# Recognizing the strand surface of a PEGA domain with a nanobody

A surface built mainly from β-strands poses a mixed chemical problem. Its hydrophobic side chains lie close to acidic and basic ones, so a binder must cover the former without leaving the latter buried and unpaired. The site here belongs to a PEGA domain-containing protein from unclassified Acidobacteriota, and the binder is a nanobody. All structures and binding effects described are computed, not measured.

Target sequence: MKLSPRLALAVLPALVLAVGGCRQHAWDGECDAVVLNTSQCAVTVFVDGWEAVTVEPDRTRTVDNIGSGRHILESKDPTGRLLERRYIELRGGEDYYWHIDSCAPQ

Starting nanobody: QVQLVESGGGLVQAGGSLRLSCAASGFTFRHAVFYWYRQAPGKEREWVAAIALRSSYTEYADSVKGRFTISRDNAKNTVYLQMNSLKPEDTAVYYCYVDLDGEYWGQGTQVTVSA

Here is the predicted structure of the unmutated complex.
Amino acid sequence: MKLSPRLALAVLPALVLAVGGCRQHAWDGECDAVVLNTSQCAVTVFVDGWEAVTVEPDRTRTVDNIGSGRHILESKDPTGRLLERRYIELRGGEDYYWHIDSCAPQ
Amino acid sequence: QVQLVESGGGLVQAGGSLRLSCAASGFTFRHAVFYWYRQAPGKEREWVAAIALRSSYTEYADSVKGRFTISRDNAKNTVYLQMNSLKPEDTAVYYCYVDLDGEYWGQGTQVTVSA
């Protein structure tokens, strides 16, 4: 019971209410990421090191079955060059939206 | 079947305002993202703004931030683009777009901004 004030608040049942959106995807902890590619190149998205989807220019794609909690998202161009690495936290209520508008490393 | 119909284009003086509408029908994808694109004569199509179907998520191209607002009315199945402080370089055909199981484009609506 010796939680720091910031950790105790992060762990409390309020997270249960926030997870409601994720439960829409068949089992607890599932979330989705929606990738908007308005850049000029195809972009391959990785979730926690695993290749998830390739999004062509001007396309929208969804990565399903991402657990709630912390994740590392990476985007790579067609040559395999890392464009962006994001550290995200997924919680209930809404899916994660990722807008990719550049083919240059971020 | 998916249908997108734009309206609200016209001729306006620089500094003026227009509101574009996109009436949408024929789909139920929960992750749909609506886009506005524009194409000026002799130029490549350019992304302008995006709005998610089921969230408050919006994005804007740098060239329109602070001047344009994308919105939606779920009861009317309609997406809007409020365009304020219009400039001659905003002159283009504006298209409503959604990517579902394929790319779906409206017919376009002409916006002309005179100096």

Numbering runs sequentially along each chain, with no antibody scheme. Each mutant is made from, and compared with, the parent sequence, meaning the best design so far.

## 1. Positions 55 and 102

The mutations are S to Q at position 55 in CDR2 and G to H at position 102 in CDR3. The original residues only graze target Y97 and R59, respectively.

Against the target, this mutant is a large predicted regression. No reliable bound pose emerges, and such faint original contacts do not explain why. The parent sequence stands.

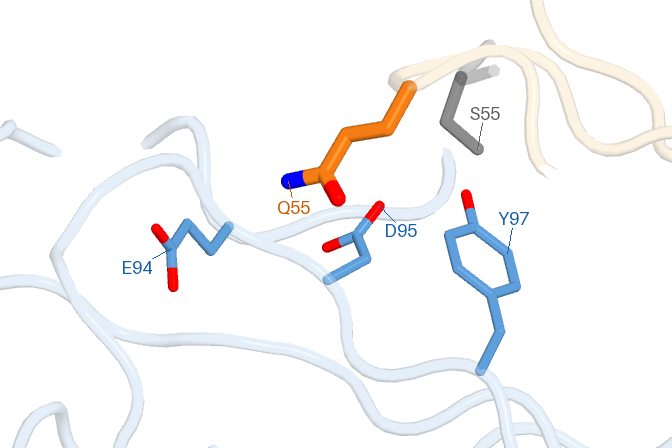
S to Q at position 55 near target E94, D95 and Y97, with the old side chain gray, the new one orange and target residues blue. In every panel, a dashed line is a polar contact in that particular model; the text counts only contacts that most of the models share.

## 2. Positions 35 and 56

This mutant combines Y to L at position 35 in CDR1 with S to G at position 56 in CDR2. Binder Y35 lies against target L36 and T38 and hydrogen-bonds to T60, while binder S56 has no lasting contact.

In silico, affinity declines steeply, and the binding mode becomes uncertain. Leucine lacks both ring and hydroxyl, a plausible cause, though the glycine may contribute. Neither mutation is kept.

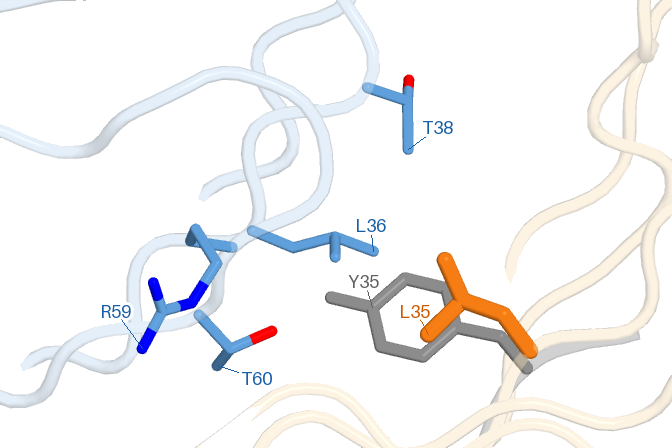
Y to L at position 35, with target L36, T38, R59 and T60.

## 3. Positions 55 and 57

CDR2 receives S to A at position 55 and Y to E at position 57. The serine brushes target Y97, and the tyrosine rests on target L36 and Y97.

Binding is predicted to be far looser, with no dependable pose. A carboxylate probably suits this hydrophobic patch poorly, but its effect cannot be separated from the alanine's. Both are discarded.

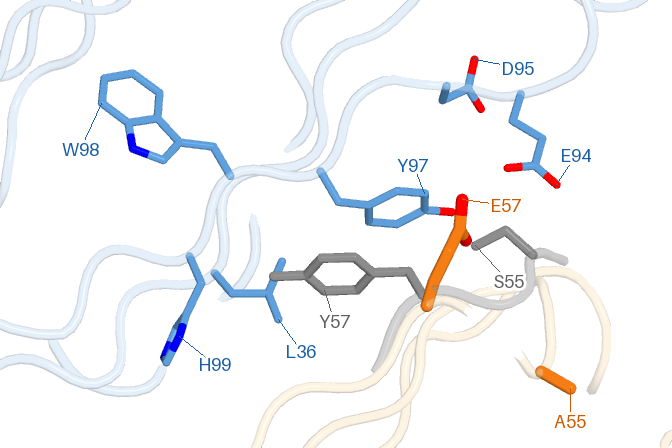
Y to E at position 57 and S to A at position 55, laid onto the parent's pose near target L36 and Y97.

## 4. Positions 30 and 99

The mutations are R to Q at position 30 in CDR1 and D to T at position 99 in CDR3. Binder R30 forms a salt bridge with target D32. Binder D99 pairs with target R59 and R61 and hydrogen-bonds to the T60 backbone.

The prediction is a severe regression, without a credible complex. Neutral side chains cannot form those salt bridges, and either loss could be responsible. The parent is unchanged.

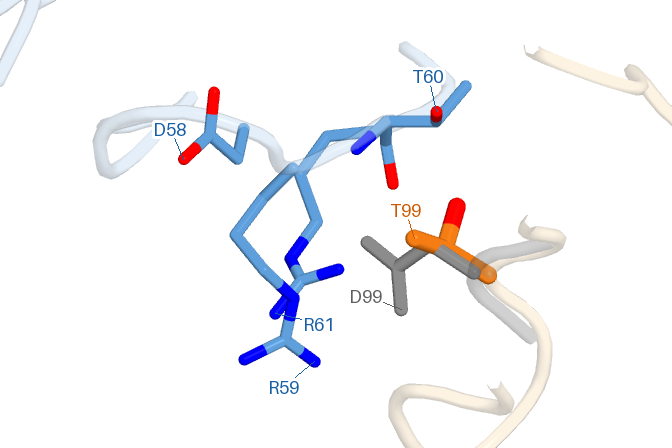
D to T at position 99, laid onto the parent's pose beside target R59, T60 and R61.

## 5. Positions 35 and 97

Y to F at position 35 accompanies Y to E at position 97, at the base of CDR3. Binder Y35 touches target L36, T38 and T60. Binder Y97 leans on target D58 and hydrogen-bonds to its backbone.

Computed affinity falls sharply, and the mutant cannot be placed with confidence. Phenylalanine lacks the hydroxyl for target T60, and glutamate would bring negative charge toward target D58. Either might be costly, and neither is retained.

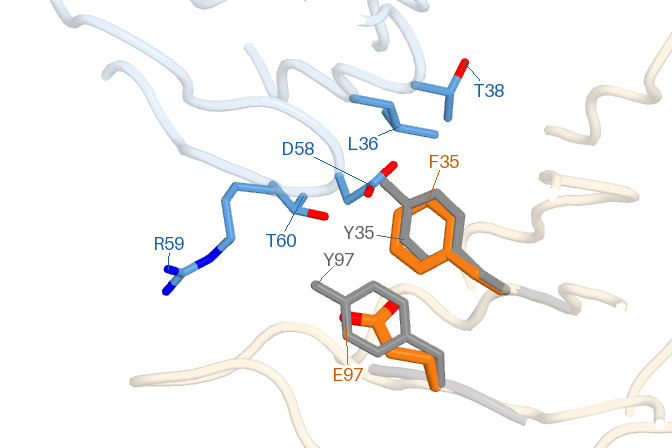
Y to F at position 35 and Y to E at position 97, laid onto the parent's pose near target L36, T38, D58 and T60.

## 6. Positions 30 and 103

This mutant carries R to P at position 30 and E to D at position 103 in CDR3. The arginine pairs with target D32, and the glutamate lies against target R59.

Much looser binding is expected, and no pose is trustworthy. Proline removes a charge and constrains the backbone, while aspartate shortens the reach, so either could contribute. The pair is dropped.

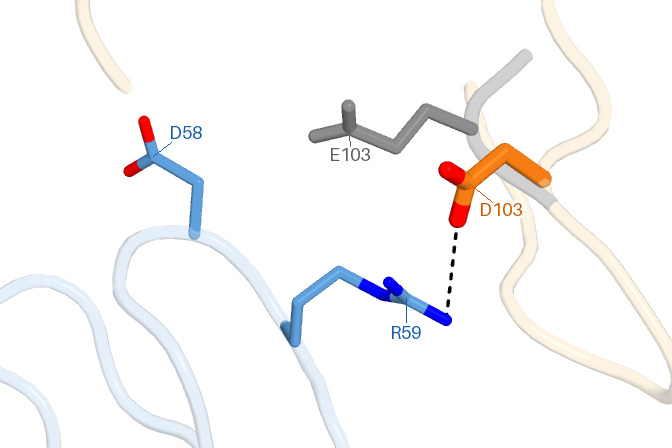
E to D at position 103, with target D58 and R59.

## 7. Positions 50 and 57

The mutations are A to G at position 50 and Y to F at position 57, both in CDR2. The alanine skims target L36, and the tyrosine covers target L36 and Y97.

The mutant is a large predicted step backward and is set aside. Binder F57 keeps the ring contacts, but G50 makes no steady one. Elsewhere, binder V33 leaves target T60, binder Y35 leaves target T38, and binder R45 loses its salt bridge to target D58. These small deletions may together shift how the binder sits.

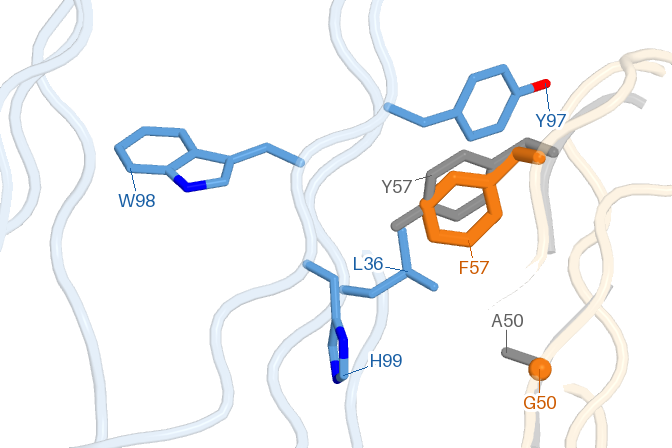
Y to F at position 57 and A to G at position 50, near target L36, Y97 and H99.

## 8. Position 103

The sole mutation is E to R at position 103, where the glutamate rests against target R59 without a salt bridge.

In silico, affinity improves, and this mutant becomes the parent sequence. Binder R103 still lies against target R59 and adds a hydrogen bond to the backbone of target P57. Arginine is a long hydrogen-bond donor, and reaching that backbone apparently outweighs the nearby like charge.

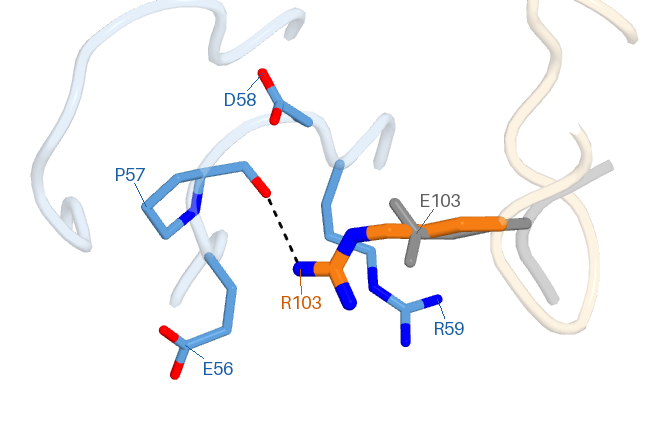
E to R at position 103, with target E56, P57, D58 and R59.

## 9. Positions 57 and 99

Y to R at position 57 is paired with D to Y at position 99. The original tyrosine covers target L36 and Y97, and the aspartate engages target R59, T60 and R61.

The binder is predicted to hold far more loosely, with no convincing pose. Charge arrives at a hydrophobic patch and departs from a basic one, and both changes are plausible liabilities. Neither is carried forward.

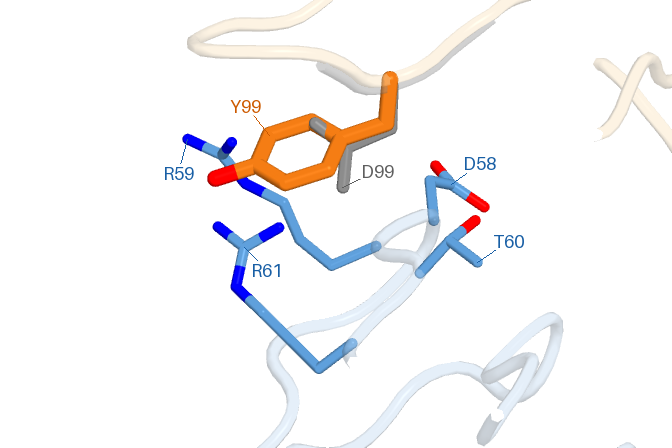
D to Y at position 99, laid onto the parent's pose beside target R59, T60 and R61.

## 10. Positions 57 and 100

The mutations are Y to H at position 57 and L to R at position 100 in CDR3. The tyrosine contacts target L36 and Y97, while the leucine only grazes target R59 and R61.

The result is a predicted regression, so the parent stays. Binder H57 keeps target Y97 but, like binder V33, loses L36. Binder S55 gains a hydrogen bond to target Y97, and binder R100 finds no steady partner. Poorer hydrophobic cover or repulsion from the target's arginines could be the cause.

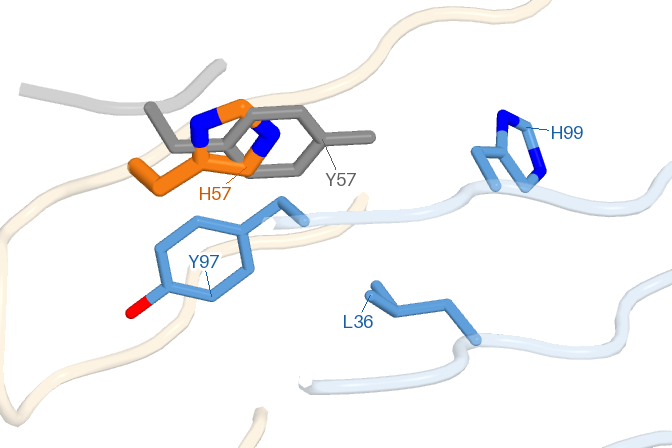
Y to H at position 57, with target L36, Y97 and H99.

## 11. Position 102

This mutant has only G to K at position 102, where glycine makes marginal contact with target R59.

Computed affinity is on par with the parent's, and the mutation is not adopted. Lysine is just as peripheral, which suggests room here for a long, charged side chain.

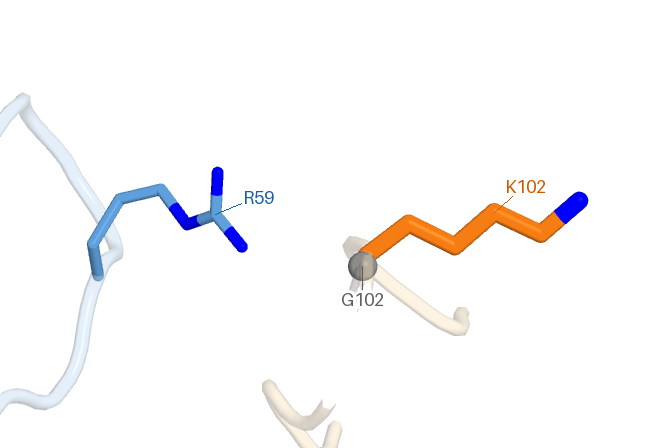
G to K at position 102, with target R59.

## 12. Positions 56 and 102

S to N at position 56 joins G to D at position 102. The serine has no stable partner, and the glycine brushes target R59.

Binding is expected to stay about the same, and the parent is retained. Binder N56 remains unengaged, and binder D102 forms no salt bridge with target R59. Charge of either sign seems to matter little at position 102.

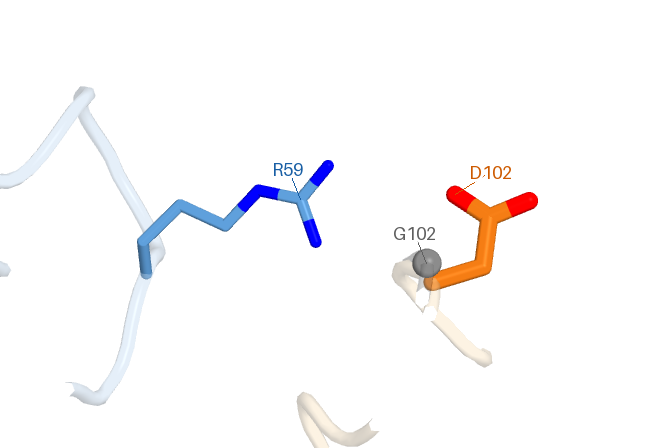
G to D at position 102, with target R59.

## 13. Position 59

The mutation is E to N at position 59 in CDR2, where glutamate lies against target H99.

The prediction shows no real change, so the parent continues. Binder N59 hydrogen-bonds to target H99. Binder R30 and H31 recover contacts with target D32 that the parent lacks, while binder R54 loses a salt bridge to target D95. These exchanges may simply balance.

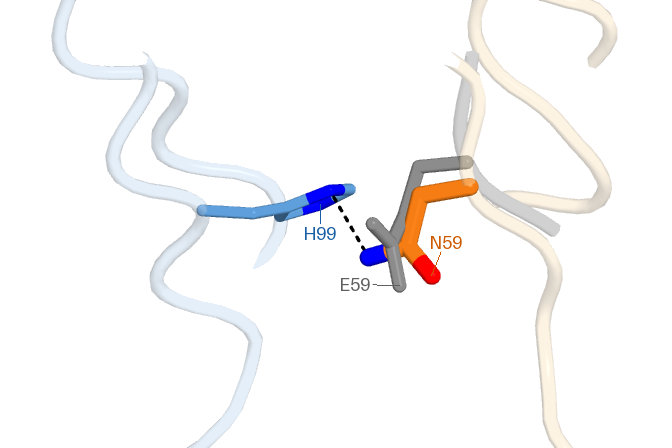
E to N at position 59, with target H99.

## 14. Positions 29 and 102

This mutant combines F to N at position 29 in CDR1 with G to K at position 102. The phenylalanine has no persistent target contact, and the glycine skims target R59.

Modelled affinity rises, and both mutations enter the parent sequence. Neither gains a contact. Binder R30 and H31 engage target D32 as binder R54 releases target D95, but mutant 13 makes that exchange without benefit. Because the lysine alone is neutral, the gain probably involves N29, perhaps through the shape of CDR1, although the contacts do not establish this.

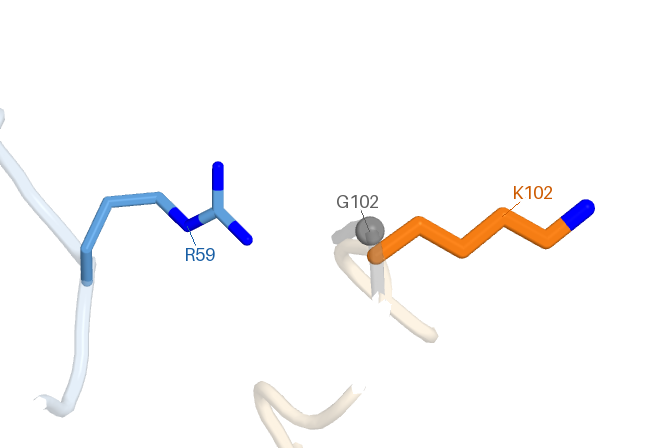
G to K at position 102, beside target R59.

## 15. Positions 52 and 100

The mutations are A to P at position 52 in CDR2 and L to E at position 100. The alanine touches target Y97, and the leucine grazes target R59 and R61.

Binding is predicted to tighten, making this the new parent. Both replacements keep their predecessors' contacts. Binder R30, H31 and Y37 gain packing against target R23, D95 and D58, respectively, while binder V33 loses target Y97 and binder Y57 loses target L36. Proline may stiffen CDR2, and glutamate may suit the basic surroundings, but neither is tested alone.

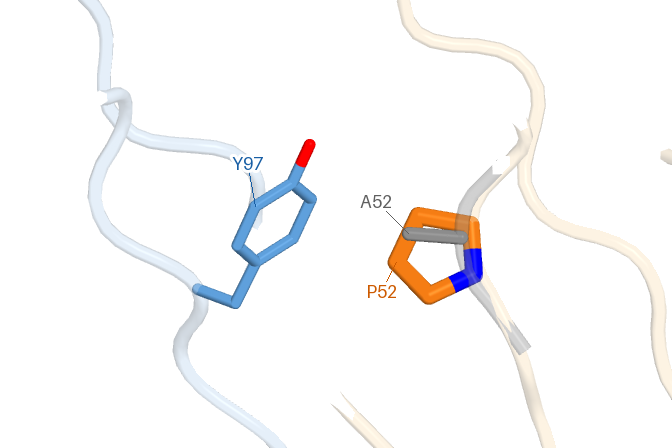
A to P at position 52, with target Y97.

## 16. Positions 31 and 103

H to R at position 31 in CDR1 accompanies R to D at position 103. Binder H31 hydrogen-bonds to target D32 and nestles against V34, T62 and D95. Binder R103 contacts target R59 and the P57 backbone.

The mutant is a large predicted regression and is rejected. Binder R31 and D103 form salt bridges with target D32 and R59, respectively, but the histidine's wider packing and the P57 hydrogen bond vanish. Binder R31 also approaches the like charge of target R23, and binder R30 loses target D32. The new ion pairs apparently cannot repay these losses.

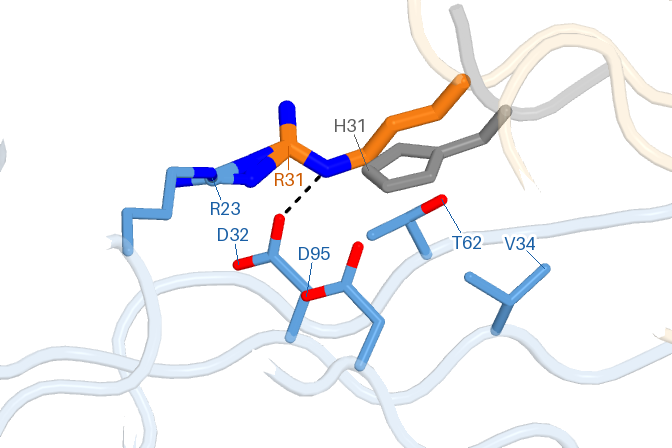
H to R at position 31, with target R23, D32, V34, T62 and D95.

## 17. Position 35

Y to L at position 35 now appears alone. The tyrosine spans target L36 and T38 and hydrogen-bonds to T60.

In silico, affinity declines, and the parent stands. Leucine retains only target L36, while binder V33 loses that residue and binder R30 leaves target R23. The tyrosine's reach and hydroxyl therefore seem to matter beyond hydrophobicity alone.

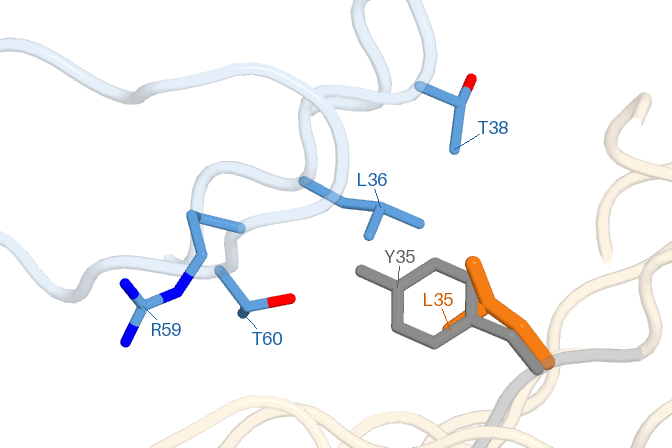
Y to L at position 35, beside target L36, T38 and T60.

## What the target asks of a binder

The best design is mutant 15, with N29, P52, E100, K102 and R103. It has a confidently modelled interface and far better predicted binding than the starting nanobody.

Final sequence: QVQLVESGGGLVQAGGSLRLSCAASGFTNRHAVFYWYRQAPGKEREWVAAIPLRSSYTEYADSVKGRFTISRDNAKNTVYLQMNSLKPEDTAVYYCYVDEDKRYWGQGTQVTVSA

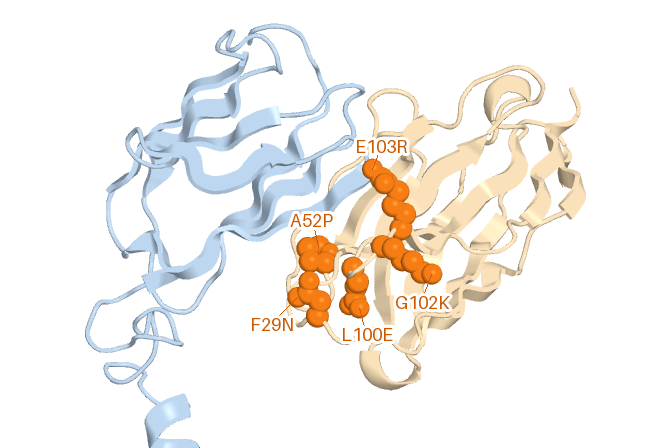
The final complex, with the target pale blue, the binder pale orange and side chains that differ from the start as orange spheres.

The predictions favor aromatic side chains with hydrogen-bonding groups across the strands. Binder Y35 spans target L36, T38 and T60, binder Y37 and Y97 hold target D58, and binder H31 fits around target D32 and V34. Binder V33 and W47 add packing, while binder P52 and Y57 cover target Y97. Of these, only Y35 is tested in isolation.

Among charged residues, they favor binder R30 opposite target D32, an acid at binder position 99 between target R59 and R61, and a long donor at binder position 103 for the target P57 backbone. Binder positions 59 and 102 appear more permissive, and indirect gains may come from positions 29, 52 and 100.

The predictions disfavor shrinking binder Y35 and, on the evidence of paired mutations, replacing binder Y57 or neutralizing binder R30 or D99. They also caution against trading close packing and a backbone hydrogen bond for salt bridges.